# Reading a nanobody interface, substitution by substitution

The surface covered by this nanobody combined a helix, the loop and strand that follow it, part of another helix, and neighbouring loops. It offered exposed backbone and hydrophobic patches among several basic side chains. The target was an AMP-binding enzyme C-terminal domain-containing protein from Pseudonocardia sp. 73-21.

Target sequence: MVDRYKDIVKSGGKNVSSMRVEAVLHAHPGVLRAAVIGLPHQRWGEAVTAVVVSRPGAVADEKDVLGFCRDRLAGFERPKRVVFADGLPETVGGKVLTYKLRAQLAELYGG

Starting nanobody: QVQLQESGGGLVQAGGSLRLSCAASGSISKFVRMDWDRQAPGKQRELVATIISDGSTSYADSVKGRFTISRDNAKNTVYLQMNSLKPEDTAVYYCNAVRILSPGYWASYWGQGTQVTVSS

The predicted pose of the binder on its target:
């Protein structure tokens, strides 16, 4: 049983479960780790954004990951961007520190 | 805590077949992905086959057409049917499963491996 409160990205007036999007991303065989955050966006208020660490040797780019999501997520749930990183900031216990990712990527959509 | 245990490995002549099993101590319906990986001596571990929660499968090019991954949710078991085996398939085969526990937090579980040896 996951906790009853889920991280929610409000995008275009709709609630998007970050956990649901993360589950789809982690199903992709080229994805080692993924986190989903909402970032400021002029049109959407917040845009669903994926940050992905690739498996060593995987040949997966943004188009491939977005295509995988298109088949498995509703349009409003799909990441607008997939950003690749060498690693994710984490607690000692392995939970991703999404506030650091939001700070690092705050200007991704111009601001 | 989920434990994975592989079985079905052994010695087989080239051209032969083996079926590997990966038995989970709990429900496999909660995993977003289950993989078979292999590692030959002195080489990096490589992904061989994947089955994901919607039943979709994928395979490394080196095994495509010869290996089939499948699962039985009632038995909490994932299988790797290996046909037309080649000496190059000799490796320790590992089962891996991935589950999302909460936002930003996931778990990966590994079995201890089963040896497959294909003689020429």
């Amino acid at each position: 049983m996951v906790d009853r409160y889920k991280d929610i990205v409000k995008s275009g007036g709709k609630n998007v479960s970050s956990m649901r999007v993360e589950a789809v991303l982690h199903a992709h065989p080229g994805v080692l780790r993924a986190a989903v955050i909402g970032l400021p966006h002029q049109r959407w208020g917040e845009a669903v954004t994926a940050v992905v660490v690739s498996r060593p040797g995987a040949v997966a780019d943004e188009k491939d990951v977005l295509g995988f999501c298109r088949d498995r997520l509703a349009g409003f749930e799909r990441p607008k961007r997939v950003v690749f990183a060498d690693g994710l900031p984490e607690t000692v216990g392995g939970k991703v520190l999404t506030y650091k990712l939001r700070a690092q990527l705050a200007e991704l959509y111009g601001g | 805590q989920v434990q994975l245990q592989e079985s079905g490995g052994g010695l087989v002549q080239a051209g032969g077949s083996l079926r590997l099993s990966c038995a989970a101590s709990g429900s496999i319906s909660k995993f977003v992905r289950m993989d078979w990986d292999r590692q030959a001596p002195g080489k990096q571990r490589e992904l061989v086959a994947t089955i994901i929660s919607d039943g979709s499968t994928s395979y490394a090019d080196s095994v495509k057409g010869r290996f089939t991954i499948s699962r039985d949710n009632a038995k909490n078991t994932v299988y790797l049917q290996m046909n037309s085996l080649k000496p190059e398939d000799t490796a320790v085969y590992y089962c891996n499963a991935v589950r999302i526990l909460s936002p930003g937090y996931w778990a990966s579980y590994w079995g201890q491996g089963t040896q497959v040896t294909v003689s020429s």

All structures and binding changes here are computational predictions, not experimental observations. Residues are numbered sequentially along each chain, without an antibody numbering scheme. Each design was made from, and compared with, the best one so far, called the incumbent. Substitutions are always in the binder.

## 1. N96Y

N96Y, in CDR3, left predicted binding essentially unchanged. Asparagine and tyrosine both only grazed the target's R55, so the ring added no useful contact. The starting design remained the incumbent.

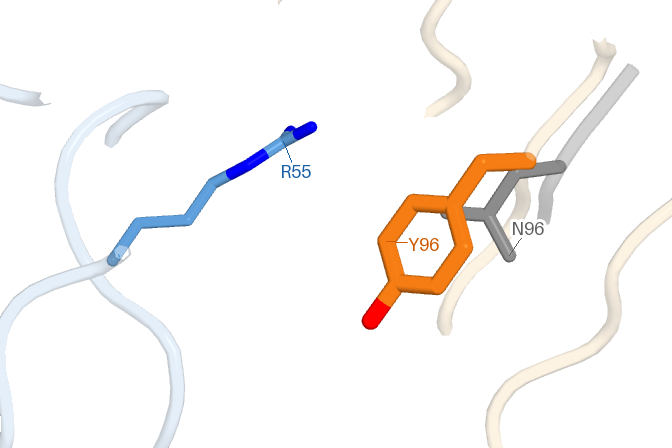
N96Y beside target R55, with the old side chain gray, the new one orange and target residues blue. In every panel, a dashed line is a polar contact in that particular model; only those that persist from model to model count as bonds in the text.

## 2. R99W

The CDR3 substitution R99W was predicted to be very harmful. The arginine had no lasting contact with the target, yet with tryptophan the binder could not be placed reliably. Contacts do not explain this, though a bulky ring might have disturbed the loop.

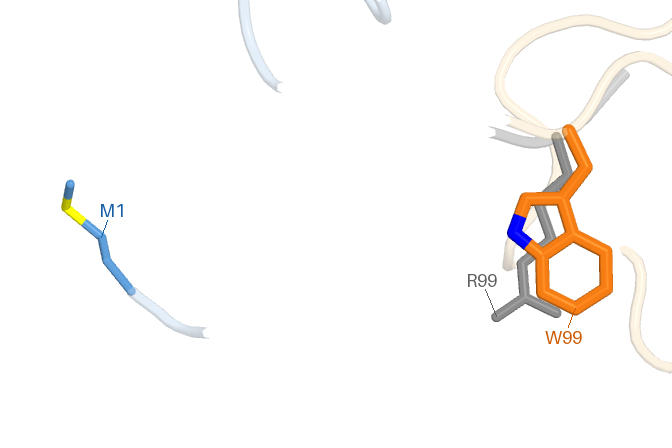
R99W shown with target M1.

## 3. R99E

With R99E at the same position, predicted binding was improved, and this design became the incumbent. Glutamate made no stable contact either. One possible explanation is that replacing a positive charge with a negative one suited this basic target at a distance.

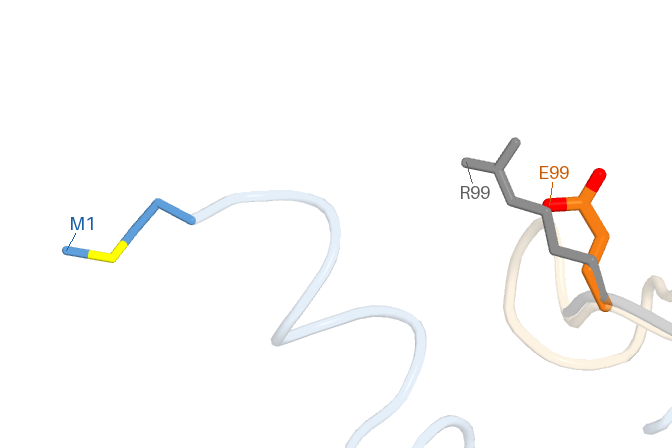
R99E shown with target M1.

## 4. D35E, S56P, P103K and G104E

Together, D35E, S56P, P103K and G104E greatly reduced predicted binding. In the incumbent, binder D35 formed a salt bridge with target R55, and binder S56 skimmed target R72. In CDR3, P103 rested against the target's D7 and M19, while the G104 backbone hydrogen-bonded to its E22 and V96. The variant had no dependable binding geometry, and no one substitution can be blamed.

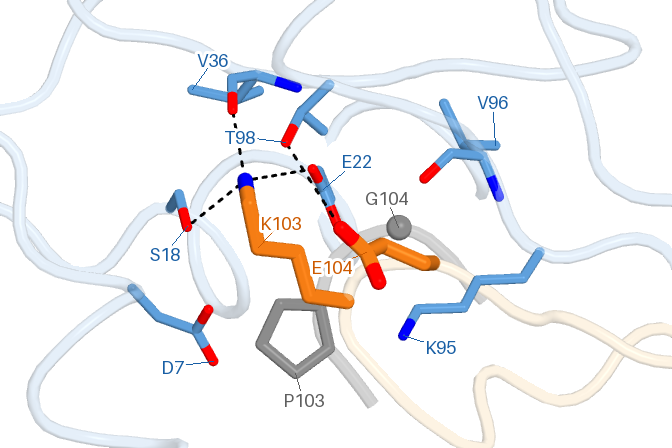
P103K and G104E among target D7, E22, K95 and V96.

## 5. P103Y, G104D, Y105D and W106Q

Rewriting the CDR3 tip with P103Y, G104D, Y105D and W106Q was predicted to be harmful. New polar contacts did appear: binder D105 paired with target K95, and binder Q106 hydrogen-bonded to target R33 and the backbone of target A34. However, position 103 left target M19, position 104 lost its bond to target E22, and binder V32 lost target A27. The gains apparently did not cover the losses.

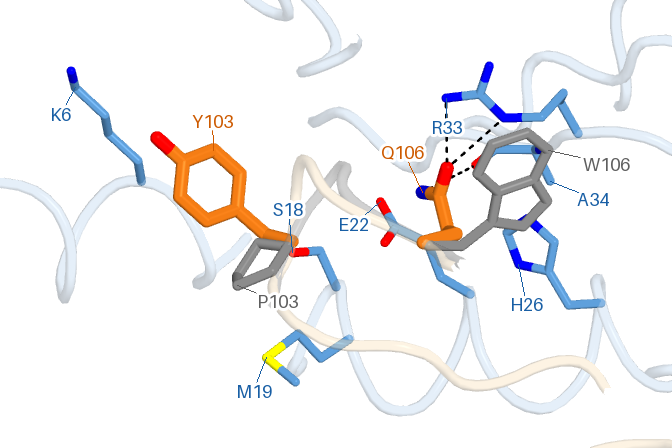
P103Y and W106Q near target K6, M19, H26, R33 and A34.

## 6. I52A, I100Y, Y105V and W106Y

Predicted binding was sharply reduced by I52A, I100Y, Y105V and W106Y. Binder I52, in CDR2, had covered the target's A27 and F68, and binder I100 had lain along its M19, A23 and H26. Changing both hydrophobic contacts along with two CDR3 aromatics left no trustworthy complex in which to separate the effects.

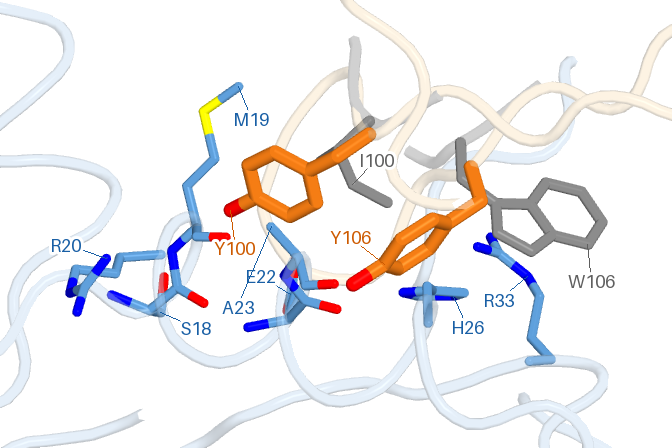
W106Y and I100Y, laid onto the incumbent's pose, near target M19, E22, A23, H26 and R33.

## 7. I100M

I100M was predicted to be harmless, and the incumbent stayed. Methionine kept target M19 but gave up target A23 and H26. Binder W106 gained the target's E22 and A23 while losing its R33, and binder V32 lost target A23. The rearrangement seems to have roughly broken even.

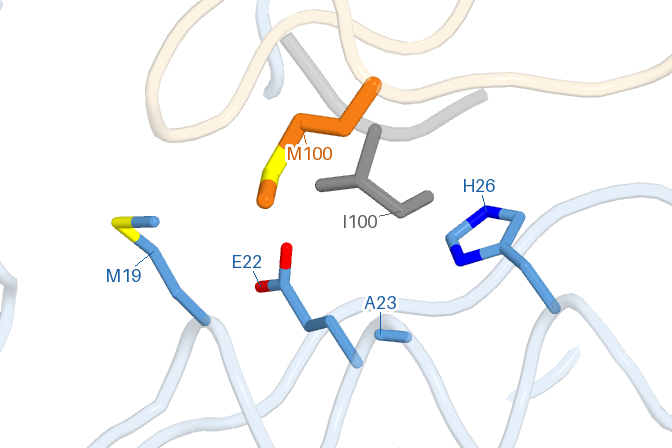
I100M beside target M19, E22, A23 and H26.

## 8. R33V

In CDR1, R33V caused a large reduction in predicted binding. The binder's arginine had hydrogen-bonded to the backbone of target H26, H28 and V31, despite lying near the like-charged target R55. Valine has neither the reach nor the side-chain donors to do this, which probably explains why the variant found no convincing placement.

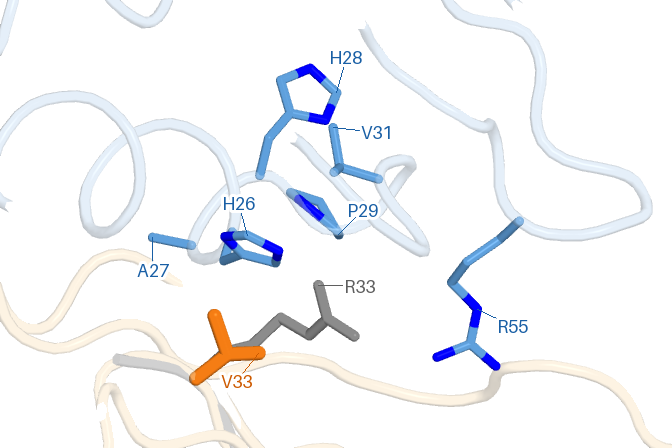
R33V, laid onto the incumbent's pose, near target H26, H28, V31 and R55.

## 9. S102G

S102G, in CDR3, was predicted to be helpful and was carried forward. Serine and glycine both only brushed the target's M19 and E22, so contacts do not account for the gain. Glycine's backbone freedom may have eased the turn next to binder P103.

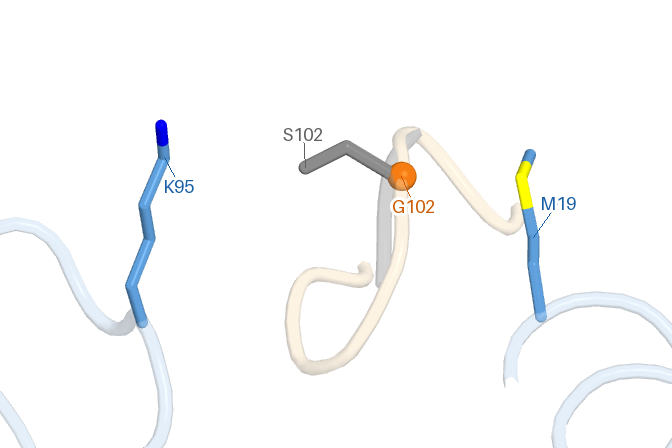
S102G near target M19 and K95.

## 10. V32L

Lengthening a CDR1 side chain with V32L was predicted to be very harmful. Valine had fitted against the target's A23, H26 and A27. Leucine kept both alanines but lost the histidine, as did binder I100. The extra carbon probably crowded a close fit against the helix.

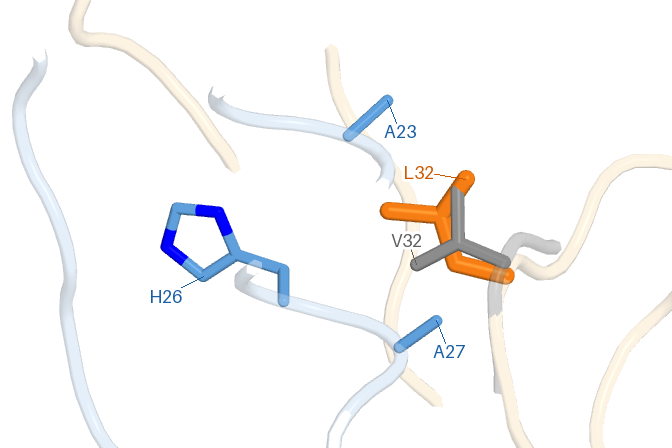
V32L against target A23, H26 and A27.

## 11. G104A

After G104A, predicted binding was about the same, and glycine was retained. Alanine preserved the backbone hydrogen bonds to target E22 and V96, and added a nonpolar contact with that valine. There was evidently room for a methyl group, but little reward for it.

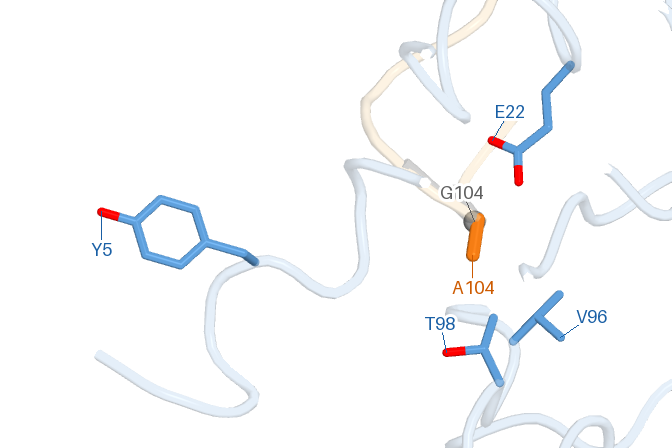
G104A near target Y5, E22, V96 and T98.

## 12. P103R

P103R strongly reduced predicted binding. Proline had sat against the target's D7 and M19, whereas the arginine variant settled into no clear arrangement. An acidic neighbour did not make arginine suitable, perhaps because proline's compact ring also shaped the loop.

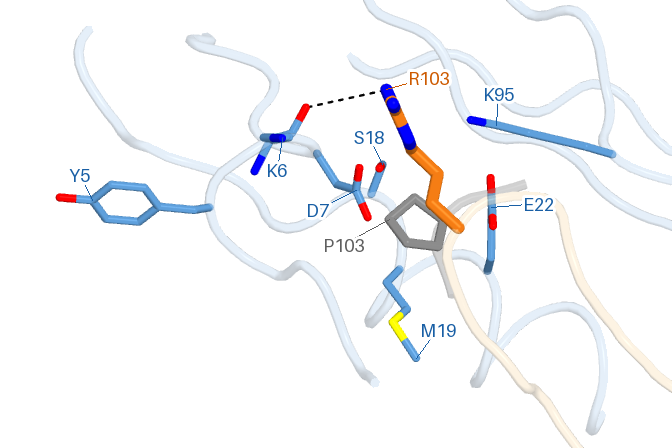
P103R among target D7, M19, E22 and K95.

## 13. I100Y

On its own, I100Y was predicted to be harmful. Tyrosine hydrogen-bonded to target E22 and kept target A23 and H26, but left target M19. Elsewhere, the binder's V32, P103 and G104 lost their respective contacts with the target's A23, D7 and E22. Unlike the flexible methionine, the ring seems to have displaced its neighbours without adequate compensation.

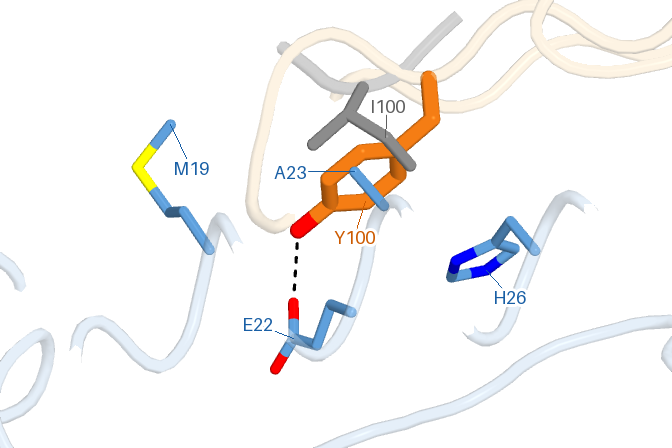
I100Y beside target M19, E22, A23 and H26.

## 14. Y105E

Y105E proved harmless in the prediction, and the incumbent stood. Tyrosine had leaned on the target's G94 and K95, while glutamate only fleetingly met its R4 and K95. The ring therefore looked dispensable, although nearby positive charges may have offset its loss.

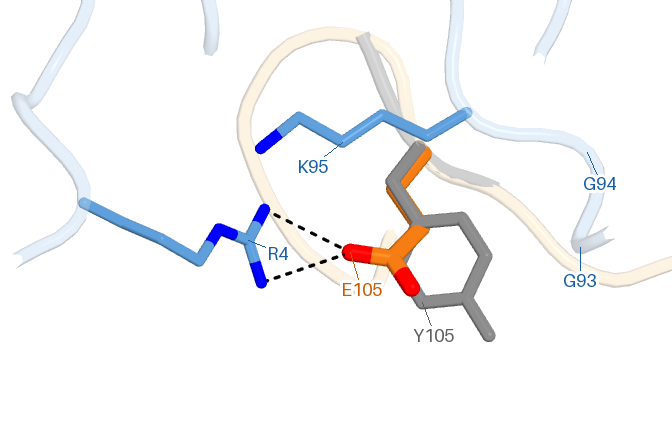
Y105E near target R4, G94 and K95.

## 15. I52A, G102S, Y105E and W106F

The combination of I52A, G102S, Y105E and W106F greatly reduced predicted binding. Binder A52 lost target F68 and scarcely reached target A27. Binder F106 kept the target's H26 and R33 but not its V96. Y105E alone had been neutral and G102S undid an earlier gain, but the damage cannot be apportioned.

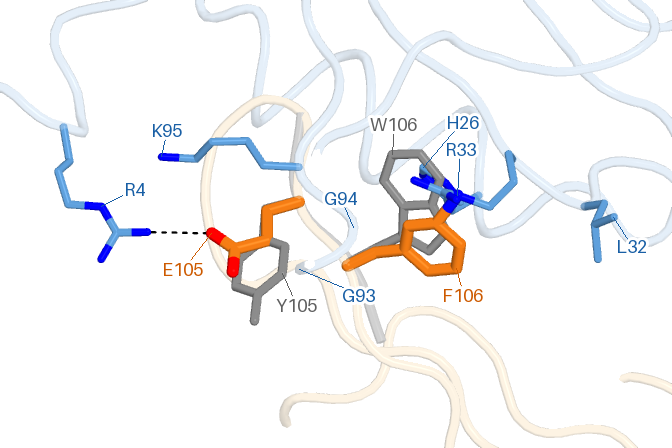
W106F and Y105E near target H26, R33, G94 and K95.

## 16. D54G, S58F, Y105L and W106A

D54G, S58F, Y105L and W106A together improved predicted binding, and all four entered the incumbent. In CDR2, G54 gave up a salt bridge with target R72, while F58 covered target P29 and F68, where serine had only skimmed the proline.

In CDR3, L105 still lay against the target's G94 and K95, and A106 kept only its H26. The backbones of binder P103 and G104 gained hydrogen bonds to target K95 and R33, respectively. Broader hydrophobic cover and a more closely seated loop are plausible explanations, though none of the substitutions was tested alone.

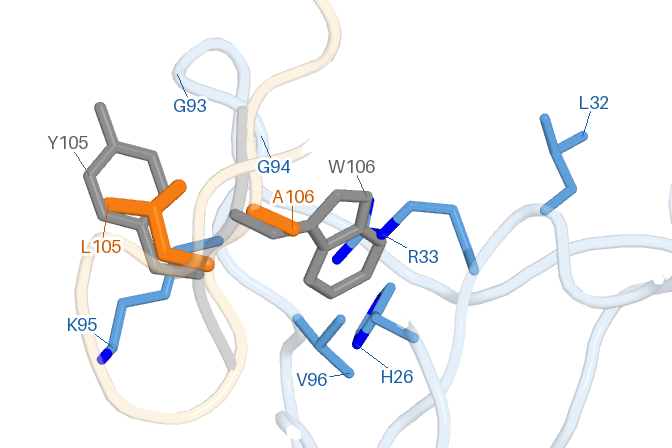
W106A and Y105L near target H26, R33, G94, K95 and V96.

## 17. F58S, E99R, G102S and L105Y

Restoring starting residues through F58S, E99R, G102S and L105Y was predicted to be very harmful. Binder Y105 gained a hydrogen bond to the backbone of target G93, but positions 52 and 58 both lost target F68. Binder V32 also lost target A27, and binder P103 its bond to target K95. This supported the four replaced residues as a group.

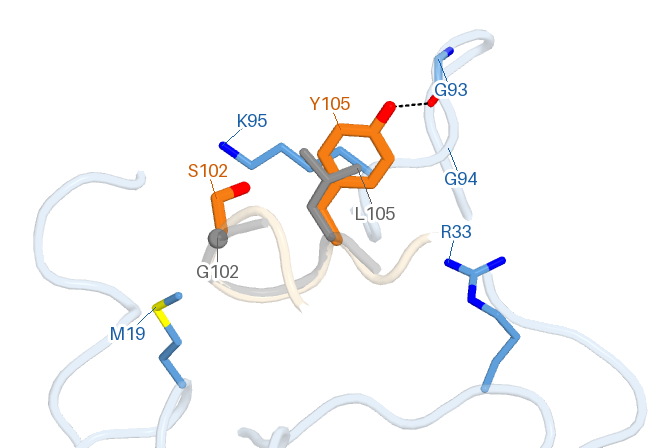
L105Y and G102S near target M19, G93, G94 and K95.

## 18. R33K, G102S, P103A and G104Y

Predicted binding was heavily reduced with R33K, G102S, P103A and G104Y. No credible complex emerged. Lysine keeps the charge of binder R33 but lacks its fan of hydrogen-bond donors, and tyrosine may have crowded the backbone contacts at position 104. Neither explanation was isolated.

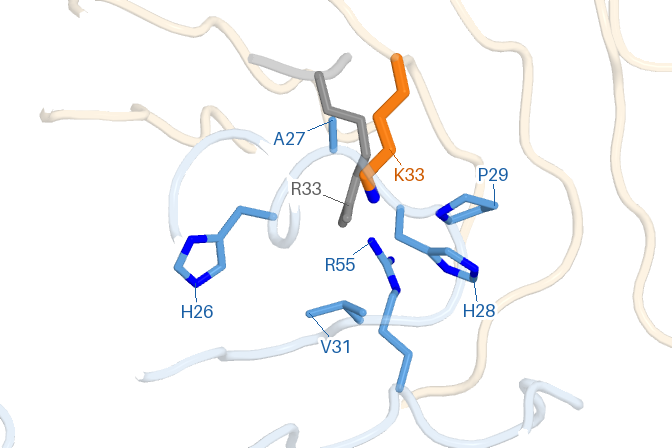
R33K near target H26, H28, V31 and R55.

## 19. V98A

V98A, in CDR3, was predicted to be very harmful. Valine had only marginal contact with target H26, and alanine had none that persisted. Yet binder V32 lost target A27 and binder R33 lost target P29, suggesting that V98 supported CDR1 from within the nanobody.

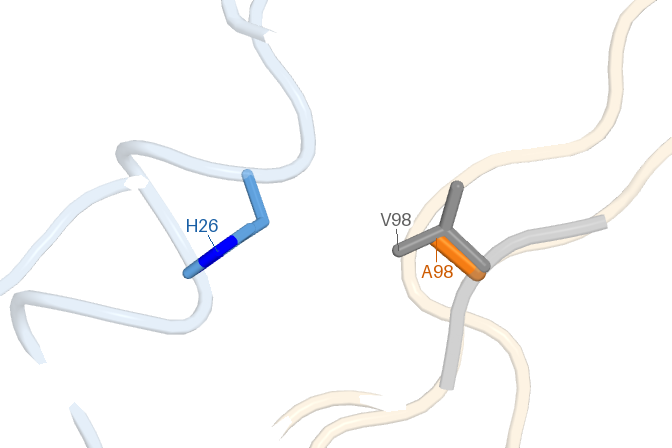
V98A near target H26.

## The resulting design

Design 16 was the best overall, carrying D54G, S58F, R99E, S102G, Y105L and W106A. Its predicted binding was greatly improved over the start, and its interface was modelled with confidence.

Final nanobody: QVQLQESGGGLVQAGGSLRLSCAASGSISKFVRMDWDRQAPGKQRELVATIISGGSTFYADSVKGRFTISRDNAKNTVYLQMNSLKPEDTAVYYCNAVEILGPGLAASYWGQGTQVTVSS

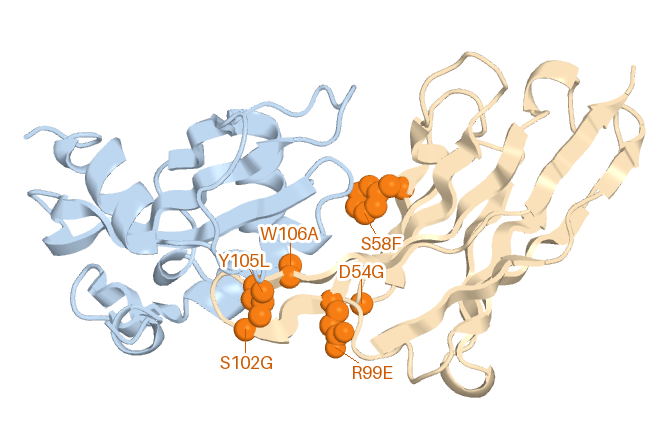
The final complex, with the target pale blue, the binder pale orange and side chains that differ from the start as orange spheres.

## What this target wants from a binder

The predictions favor arginine at binder position 33 to hydrogen-bond with the backbone of target H26, H28 and V31. Over the target's helix, they favor valine at 32 and a non-aromatic hydrophobic residue, isoleucine or methionine, at 100. Binder I52 and F58 covered the target's A27, P29 and F68 patch, and framework D37 paired with target R55, although their individual contributions were not tested.

In CDR3, the predictions favor valine at 98, glutamate at 99, glycine at 102 and proline at 103. Glycine or alanine at 104 preserved the backbone bonds to target E22 and V96. Position 105 was more permissive, and alanine sufficed at 106 in the final combination.

They argue against leucine at 32, valine at 33, alanine at 98, tryptophan at 99, tyrosine at 100 and arginine at 103, and against adding polar contacts at the cost of the existing close fit.